# Redesigning a minibinder against an HD domain-containing protein

Our target is a bacterial HD domain-containing protein.

Target sequence: MDNIKESLLRAMEGYFGGDERRINHARRVTDYAEGLMATEGGDYPIVIGAAVLHDIGIHEAERKYHSSGGKFQEKEGPPIARRILTGLGFERGHIEEICAIIGHHHSPGKINTVNFKVLYDADWLVNLGDEFDIRDKNKLASIIDTVFLTASGRTLAREIYFKG

Starting binder: QSASEELLDILLEAIEILKENGDDPEARKELEELLEQLRDHIEDSEDMDDSTQRFFEAAANFLEYILEQRQ

A model of the two together, with the target as the first chain:
Amino acid sequence: MDNIKESLLRAMEGYFGGDERRINHARRVTDYAEGLMATEGGDYPIVIGAAVLHDIGIHEAERKYHSSGGKFQEKEGPPIARRILTGLGFERGHIEEICAIIGHHHSPGKINTVNFKVLYDADWLVNLGDEFDIRDKNKLASIIDTVFLTASGRTLAREIYFKG
Amino acid sequence: QSASEELLDILLEAIEILKENGDDPEARKELEELLEQLRDHIEDSEDMDDSTQRFFEAAANFLEYILEQRQ
């Protein structure tokens, strides 16, 4: 019996097809988001739906605007996510909130729910982990303390980059 | 390599201003200038890989959010 996370992942993978980089990013964000929920809470279908689908607009953004910039992704992602979520039988209220989160996932401060904050921090955890060989731990600590919206996100980021 | 270091320095200067003087109108002007510098360096950096670029774009979006909240 398929659970909601696996149904979402299959739909996202089906949409991206051979784009393994986008698929892997979405999976990693989803894993961090699920872990953060253990402490932060939130609504599982909403958080996981947003995490799995947050970048779903990238291909259309690139096709239409020749750019995957954040504002273009935020414009193109929600209609695609709505179609996928409707096909998976998500409740209308969940669909609307997931689409709202996706439409603002590069614009912190517009949505202040736990659901949004968990998705946002999970994305930062992946981005921070991919980006650079940071040898100056004081600089890294400053960034972590400033950009993360949840205490759990800050704690996990410190565990990954100071202890590892 | 050097582009990443410059972008990090701009971001850290902005963070320091936020921590010390975040509500001050002159600090707001300094933050707006640093945000503009950050976006310009991201745009001008030809050798920055996609992951590093996404990181600094996310940081720029964060600074913009802070400026919107402090109007």

Every structure and binding outcome here comes from computer prediction, not from measurement.

## Leu8Asp/Lys19Tyr

Our first step, Leu8Asp/Lys19Tyr, is expected to reduce affinity. In the starting binder's first helix, Leu8 grazes the target's Lys139 and Ile143, while Lys19 hydrogen-bonds to its Ser142. The variant cannot be placed reliably, but a charge beside greasy Ile143 is a plausible liability. We keep the starting design.

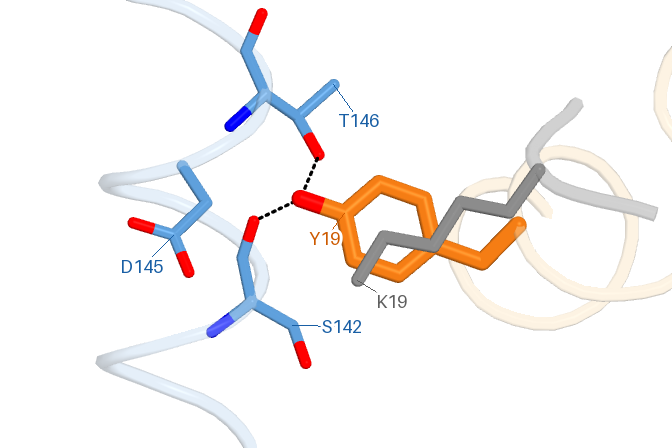
Lys19Tyr near the target's Ser142, Asp145 and Thr146, with the old side chain gray, the new one orange and target residues blue. Throughout, dashed lines are the polar contacts of just the one model drawn; only those that persist from model to model count as bonds in the text.

## Ser51Gly/Ala58Val/Tyr65Glu

With Ser51Gly/Ala58Val/Tyr65Glu, computed binding goes down. These positions run along the binder's third helix, where Ser51 meets the target's Asp130, Ala58 its Trp124, and Tyr65 its Pro108 and Gly109. Valine may crowd the tryptophan, and glutamate offers no ring to cover the proline. Without a trustworthy pose, both remain guesses.

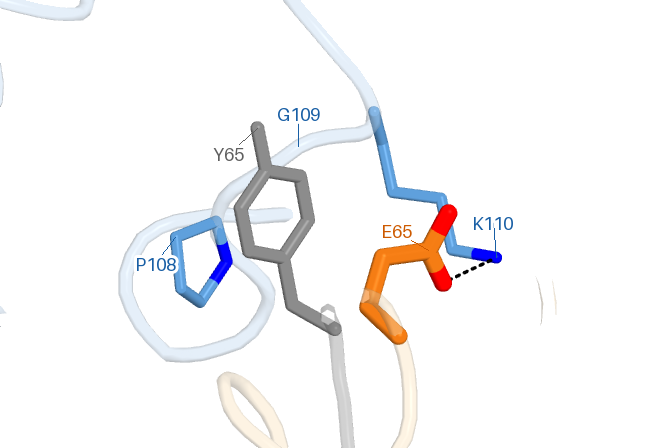
Tyr65Glu beside the target's Pro108, Gly109 and Lys110.

## Ile15Arg/Lys19His

Ile15Arg/Lys19His is predicted to bind worse than the starting design. The binder's Ile15 rests against the target's Ile143 and Thr146, a patch that probably suits a hydrocarbon better than a charge. Histidine may also be too short for Lys19's hydrogen bond, though the new arrangement is too uncertain to tell.

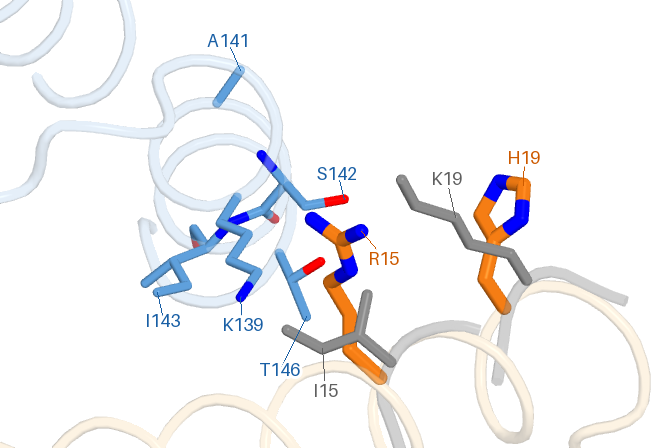
Ile15Arg/Lys19His laid onto the earlier pose, near the target's Lys139, Ser142, Ile143 and Thr146.

## Thr52Glu/Ile66Arg

Thr52Glu/Ile66Arg is expected to enhance affinity, and becomes the best design so far. The replacements' own contacts don't explain why: Glu52 brings a like charge near the target's Glu131, and position 66 makes no lasting contact before or after.

The gain may be indirect. The binder's Arg54 leaves the target's similarly charged Arg22, forming a salt bridge with Asp123 and a hydrogen bond to His25. The binder's Leu12 also reaches the target's Ile143.

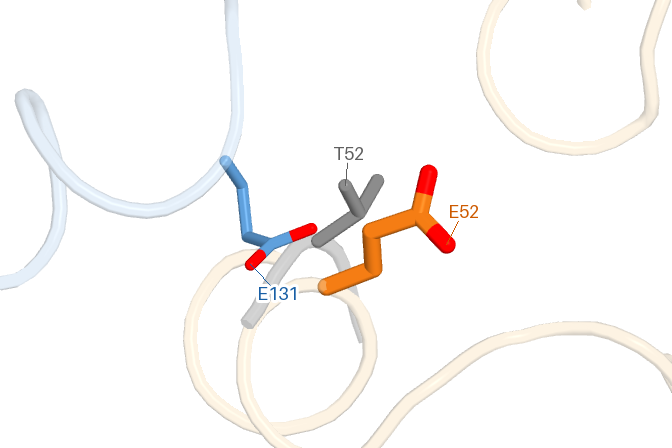
Thr52Glu next to the target's Glu131.

## Asp50Asn

Asp50Asn is predicted to be harmful. In the best design so far, Asp50 lies against the target's Arg21 and forms a salt bridge with Arg22. Asparagine has nearly the same shape but no charge, so lost attraction is the likely cause, although the variant's pose is unresolved.

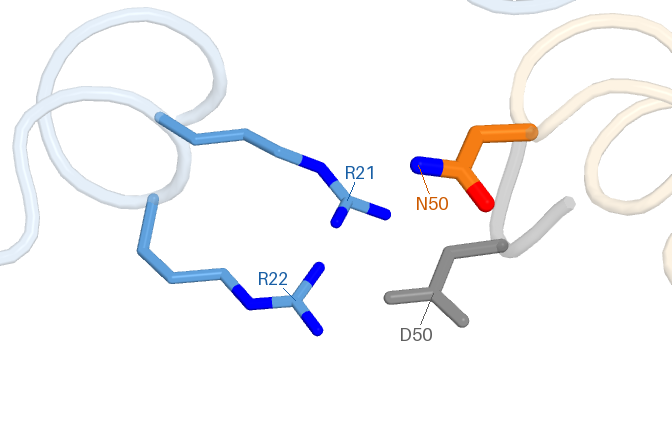
Asp50Asn with the target's Arg21 and Arg22.

## Asp50Gln/Tyr65Leu

Computed binding goes down sharply with Asp50Gln/Tyr65Leu. Again the binder gives up the charge facing the target's arginines, and now also the ring over its Pro108 and Gly109. No dependable complex emerges, and we cannot divide the cost between the replacements.

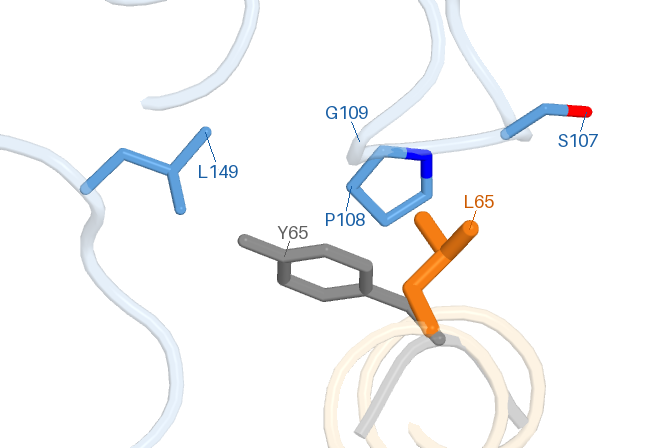
Tyr65Leu laid onto the earlier pose, by the target's Pro108, Gly109 and Leu149.

## Leu12Asp/Ile15His/Arg54Trp

Leu12Asp/Ile15His/Arg54Trp is expected to reduce affinity. The binder's Trp54 spreads across the target's His106, Asp123, Trp124 and Asn127, but cannot keep arginine's salt bridges to Asp55 and Asp123. Meanwhile, Asp12 and His15 both leave the target's Ile143 and touch Ser142, with His15 hydrogen-bonding to Thr146. The new contacts apparently don't repay the lost charge pairs and hydrophobic cover.

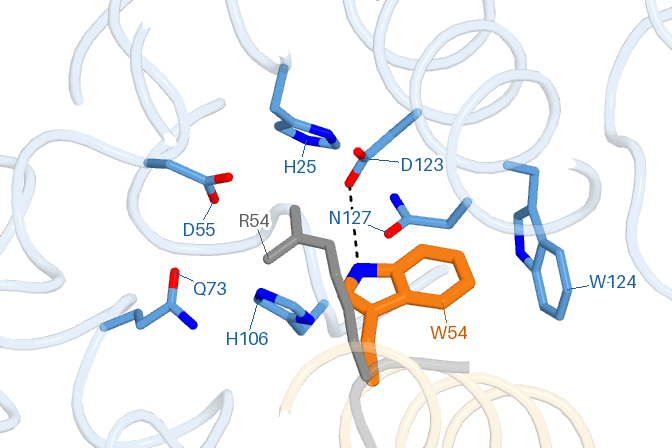
Arg54Trp among the target's His25, Asp55, His106, Asp123, Trp124 and Asn127.

## Glu52Ala/Glu57Lys/Asn61Lys

Glu52Ala/Glu57Lys/Asn61Lys is predicted to bind far worse, with no credible placement on the target. The binder's Glu52 sits near the target's Glu131, and Glu57 only brushes its Gly69 and Gly70. Asn61 has the most specific role, a hydrogen bond to the backbone of the target's His106. Lysine may be too long there, though the large swing toward positive charge could also matter.

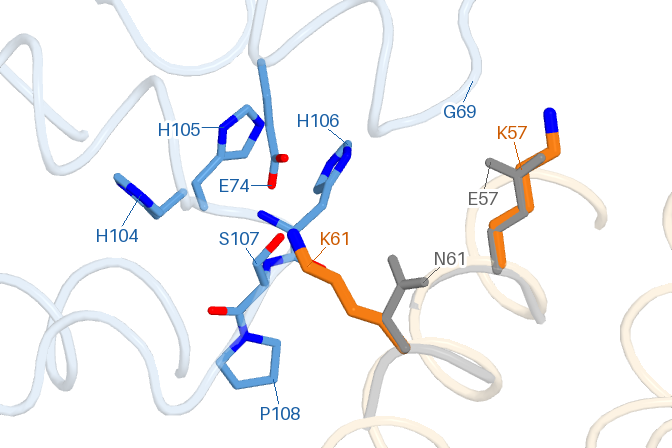
Asn61Lys and Glu57Lys laid onto the earlier pose, near the target's Gly69, His106 and Pro108.

## Phe62Ile

Phe62Ile is expected to enhance affinity greatly, and we carry it forward. The binder's phenylalanine lies against the target's Thr146 and Val147. Isoleucine keeps Val147 and nestles against Pro108 and Tyr120.

Its neighbors respond: the binder's Asn61 now touches the target's Pro108, and Arg66 hydrogen-bonds to the backbone of the target's Thr146 and Phe148. Arg54 loses the target's His25, and Leu11 its Ile143. Since this is a single replacement, we can credit it, and infer that a compact, branched side chain lets the helix seat better.

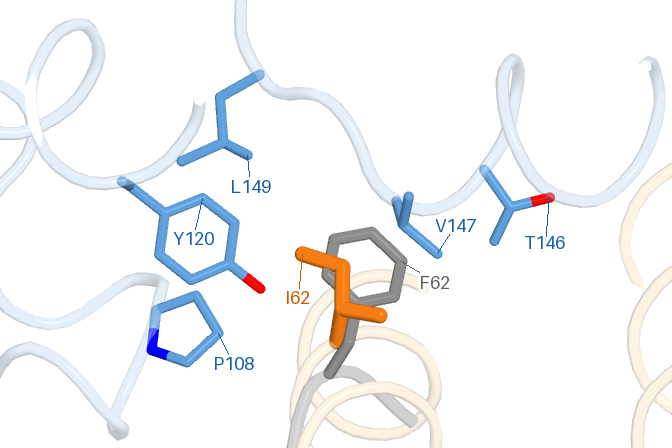
Phe62Ile with the target's Pro108, Tyr120, Thr146, Val147 and Leu149.

## Leu12Lys

With Leu12Lys, computed binding goes down steeply from the new best design. The binder's leucine covers the target's Lys139 and Ile143, whereas lysine hydrogen-bonds to Asn138. The whole pose shifts, and the binder's Ile15 loses Ile143 too. As with aspartate earlier, a charge seems ill suited to this nonpolar contact.

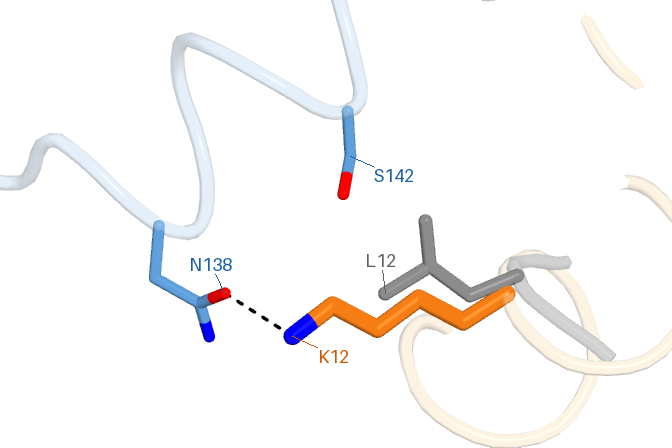
Leu12Lys near the target's Asn138 and Ser142, with the old binder laid onto the new pose.

## Lys19Tyr/Tyr65Glu

Lys19Tyr/Tyr65Glu is predicted to be very harmful. The binder's Lys19 only skims the target's Ser142 and Asp145, and tyrosine finds no lasting partner. Glu65 still touches the target's Pro108 and Gly109 but loses Leu149, while the binder's Ile62 slips off the target's Tyr120. That points toward the missing ring at 65, without isolating it.

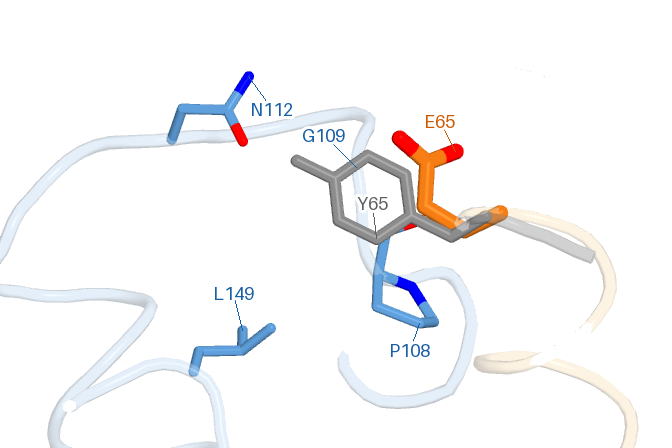
Tyr65Glu by the target's Pro108, Gly109, Asn112 and Leu149.

## Leu12Met/Ser51Gly/Glu64Gln

Computed binding goes up with Leu12Met/Ser51Gly/Glu64Gln, our new best design so far. Met12 keeps leucine's contacts with the target's Lys139 and Ile143. Position 51 still just grazes the target's Glu131, and 64 stays out of contact.

Elsewhere, the binder's Leu8 gains the target's Lys139, Leu11 regains Ile143, and Glu52 makes a backbone-to-backbone hydrogen bond with Glu131. The fit may be snugger, but no one replacement can take the credit.

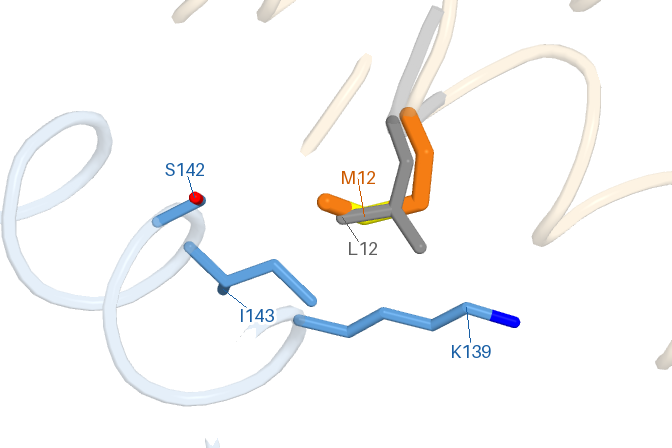
Leu12Met with the target's Lys139, Ser142 and Ile143.

## Ile15Glu/Ala59Ser

Ile15Glu/Ala59Ser is predicted to bind much worse, and its pose is uncertain. The binder's Ala59 only lightly meets the target's Trp124, so suspicion falls on Ile15, which covers the target's Ile143 and Thr146. Arginine, histidine and glutamate at 15 have each accompanied a predicted loss, though never alone.

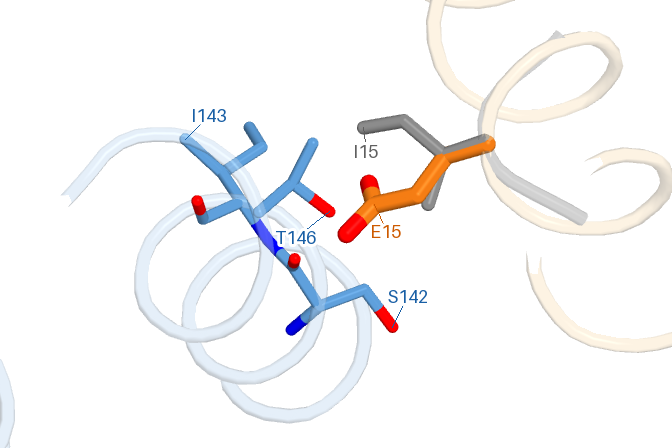
Ile15Glu laid onto the earlier pose, near the target's Ser142, Ile143 and Thr146.

## Leu18Phe/Phe55Tyr

Leu18Phe/Phe55Tyr is expected to reduce affinity substantially. Position 18 loses only a glancing contact with the target's Thr146. The binder's Phe55, however, sits among the target's Trp124, Phe132, Ile134 and Ile143. Tyrosine hydrogen-bonds to Asp123 and Asn127 and leaves both isoleucines, while the binder's Ser4, Leu8 and Leu11 lose contacts too. The hydroxyl probably draws the ring away from its greasy pocket.

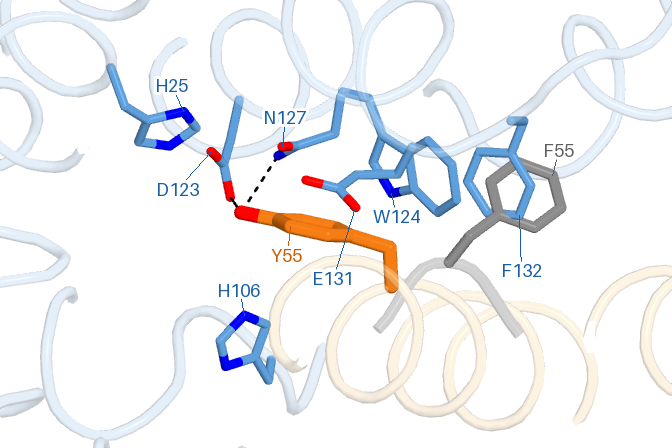
Phe55Tyr among the target's Asp123, Trp124, Asn127 and Phe132.

## Leu8Arg/Asp9Asn/Phe55Met

For Leu8Arg/Asp9Asn/Phe55Met, computed binding goes down a long way. The binder's Arg8 trades the target's Phe132 and Lys139 for Ile134, and Asn9 loses a faint contact with Lys139. Met55 keeps the target's Trp124 and Phe132 but, like tyrosine, misses Ile134 and Ile143. Staying hydrophobic may not be enough to fill this pocket.

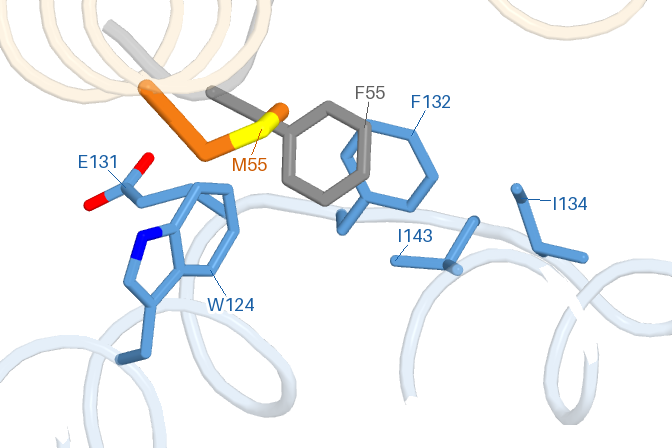
Phe55Met with the target's Trp124, Glu131, Phe132, Ile134 and Ile143.

## Glu16Ser

Glu16Ser is predicted to be harmless, but no help. Neither side chain at this first-helix position holds on to the target, so there is presumably little to lose. We keep Glu16.

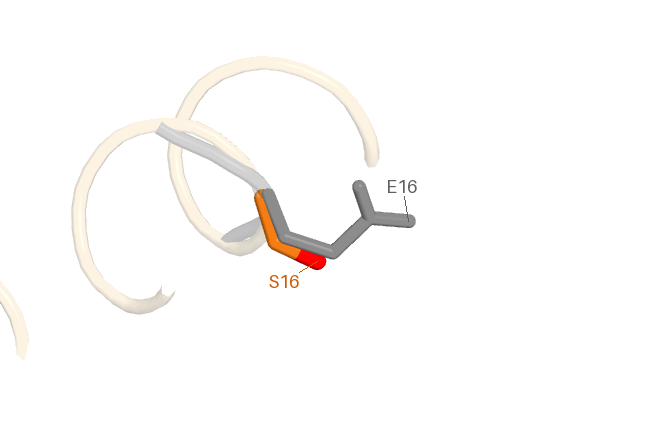
Glu16Ser, with no target residue close enough to draw.

## Gln53Phe

Gln53Phe leaves computed binding about the same. Unlike glutamine, the ring reaches the target's Gly69. The binder's Asp50 gains salt bridges to the target's Arg21 and Arg22, while Arg54 swaps the target's Glu131 for its Asp55. Added contacts evidently need not mean a better design, and Gln53 stays.

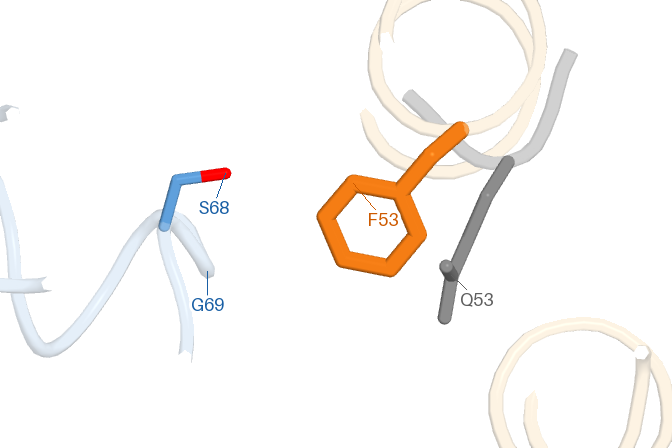
Gln53Phe beside the target's Ser68 and Gly69.

## Ser4Gln/Leu8Tyr/Leu63Pro

Ser4Gln/Leu8Tyr/Leu63Pro is predicted to be severely harmful, leaving no reliable pose. The binder's Ser4 and Leu8 both touch the target's Phe132, where larger side chains may crowd. Leu63 hardly reaches the target's Thr146, but proline lacks the backbone hydrogen a helix needs and could distort the third helix.

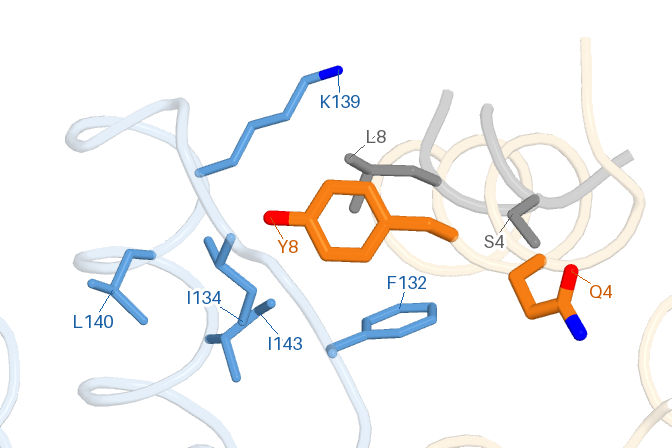
Leu8Tyr and Ser4Gln near the target's Phe132, Ile134, Lys139 and Ile143.

## What this target wants

The best design overall carries Leu12Met/Ser51Gly/Thr52Glu/Phe62Ile/Glu64Gln/Ile66Arg. It has a confidently modelled interface and is predicted to bind far better than the start.

Final binder: QSASEELLDILMEAIEILKENGDDPEARKELEELLEQLRDHIEDSEDMDDGEQRFFEAAANILQYRLEQRQ

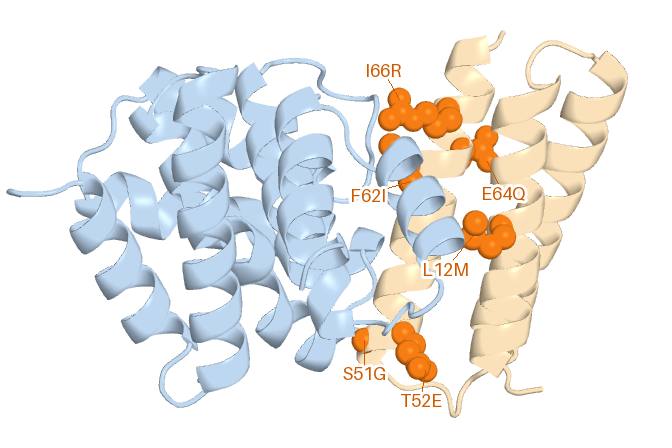
The final complex, with the target pale blue, the binder pale orange and side chains that differ from the start as orange spheres.

The predictions favor a largely hydrophobic face built from two binder helices. On the first, Leu8, Leu11, Met12 and Ile15 cover the target's Phe132, Lys139, Ile143 and Thr146. On the third, they favor phenylalanine at 55 for the pocket around the target's Trp124 and Phe132, and a ring at 65 over its Pro108, Gly109 and Leu149. The clearest preference is isoleucine over phenylalanine at 62.

Around this core, the binder's Asn61 and Arg66 hydrogen-bond to the target's backbone. An acid at 50 is also favored, although its salt bridges come and go.

The predictions argue against charge at 12 and, less directly because those replacements came in groups, against charge at 8 or 15, tyrosine or methionine at 55, losing the ring at 65, and proline within the third helix.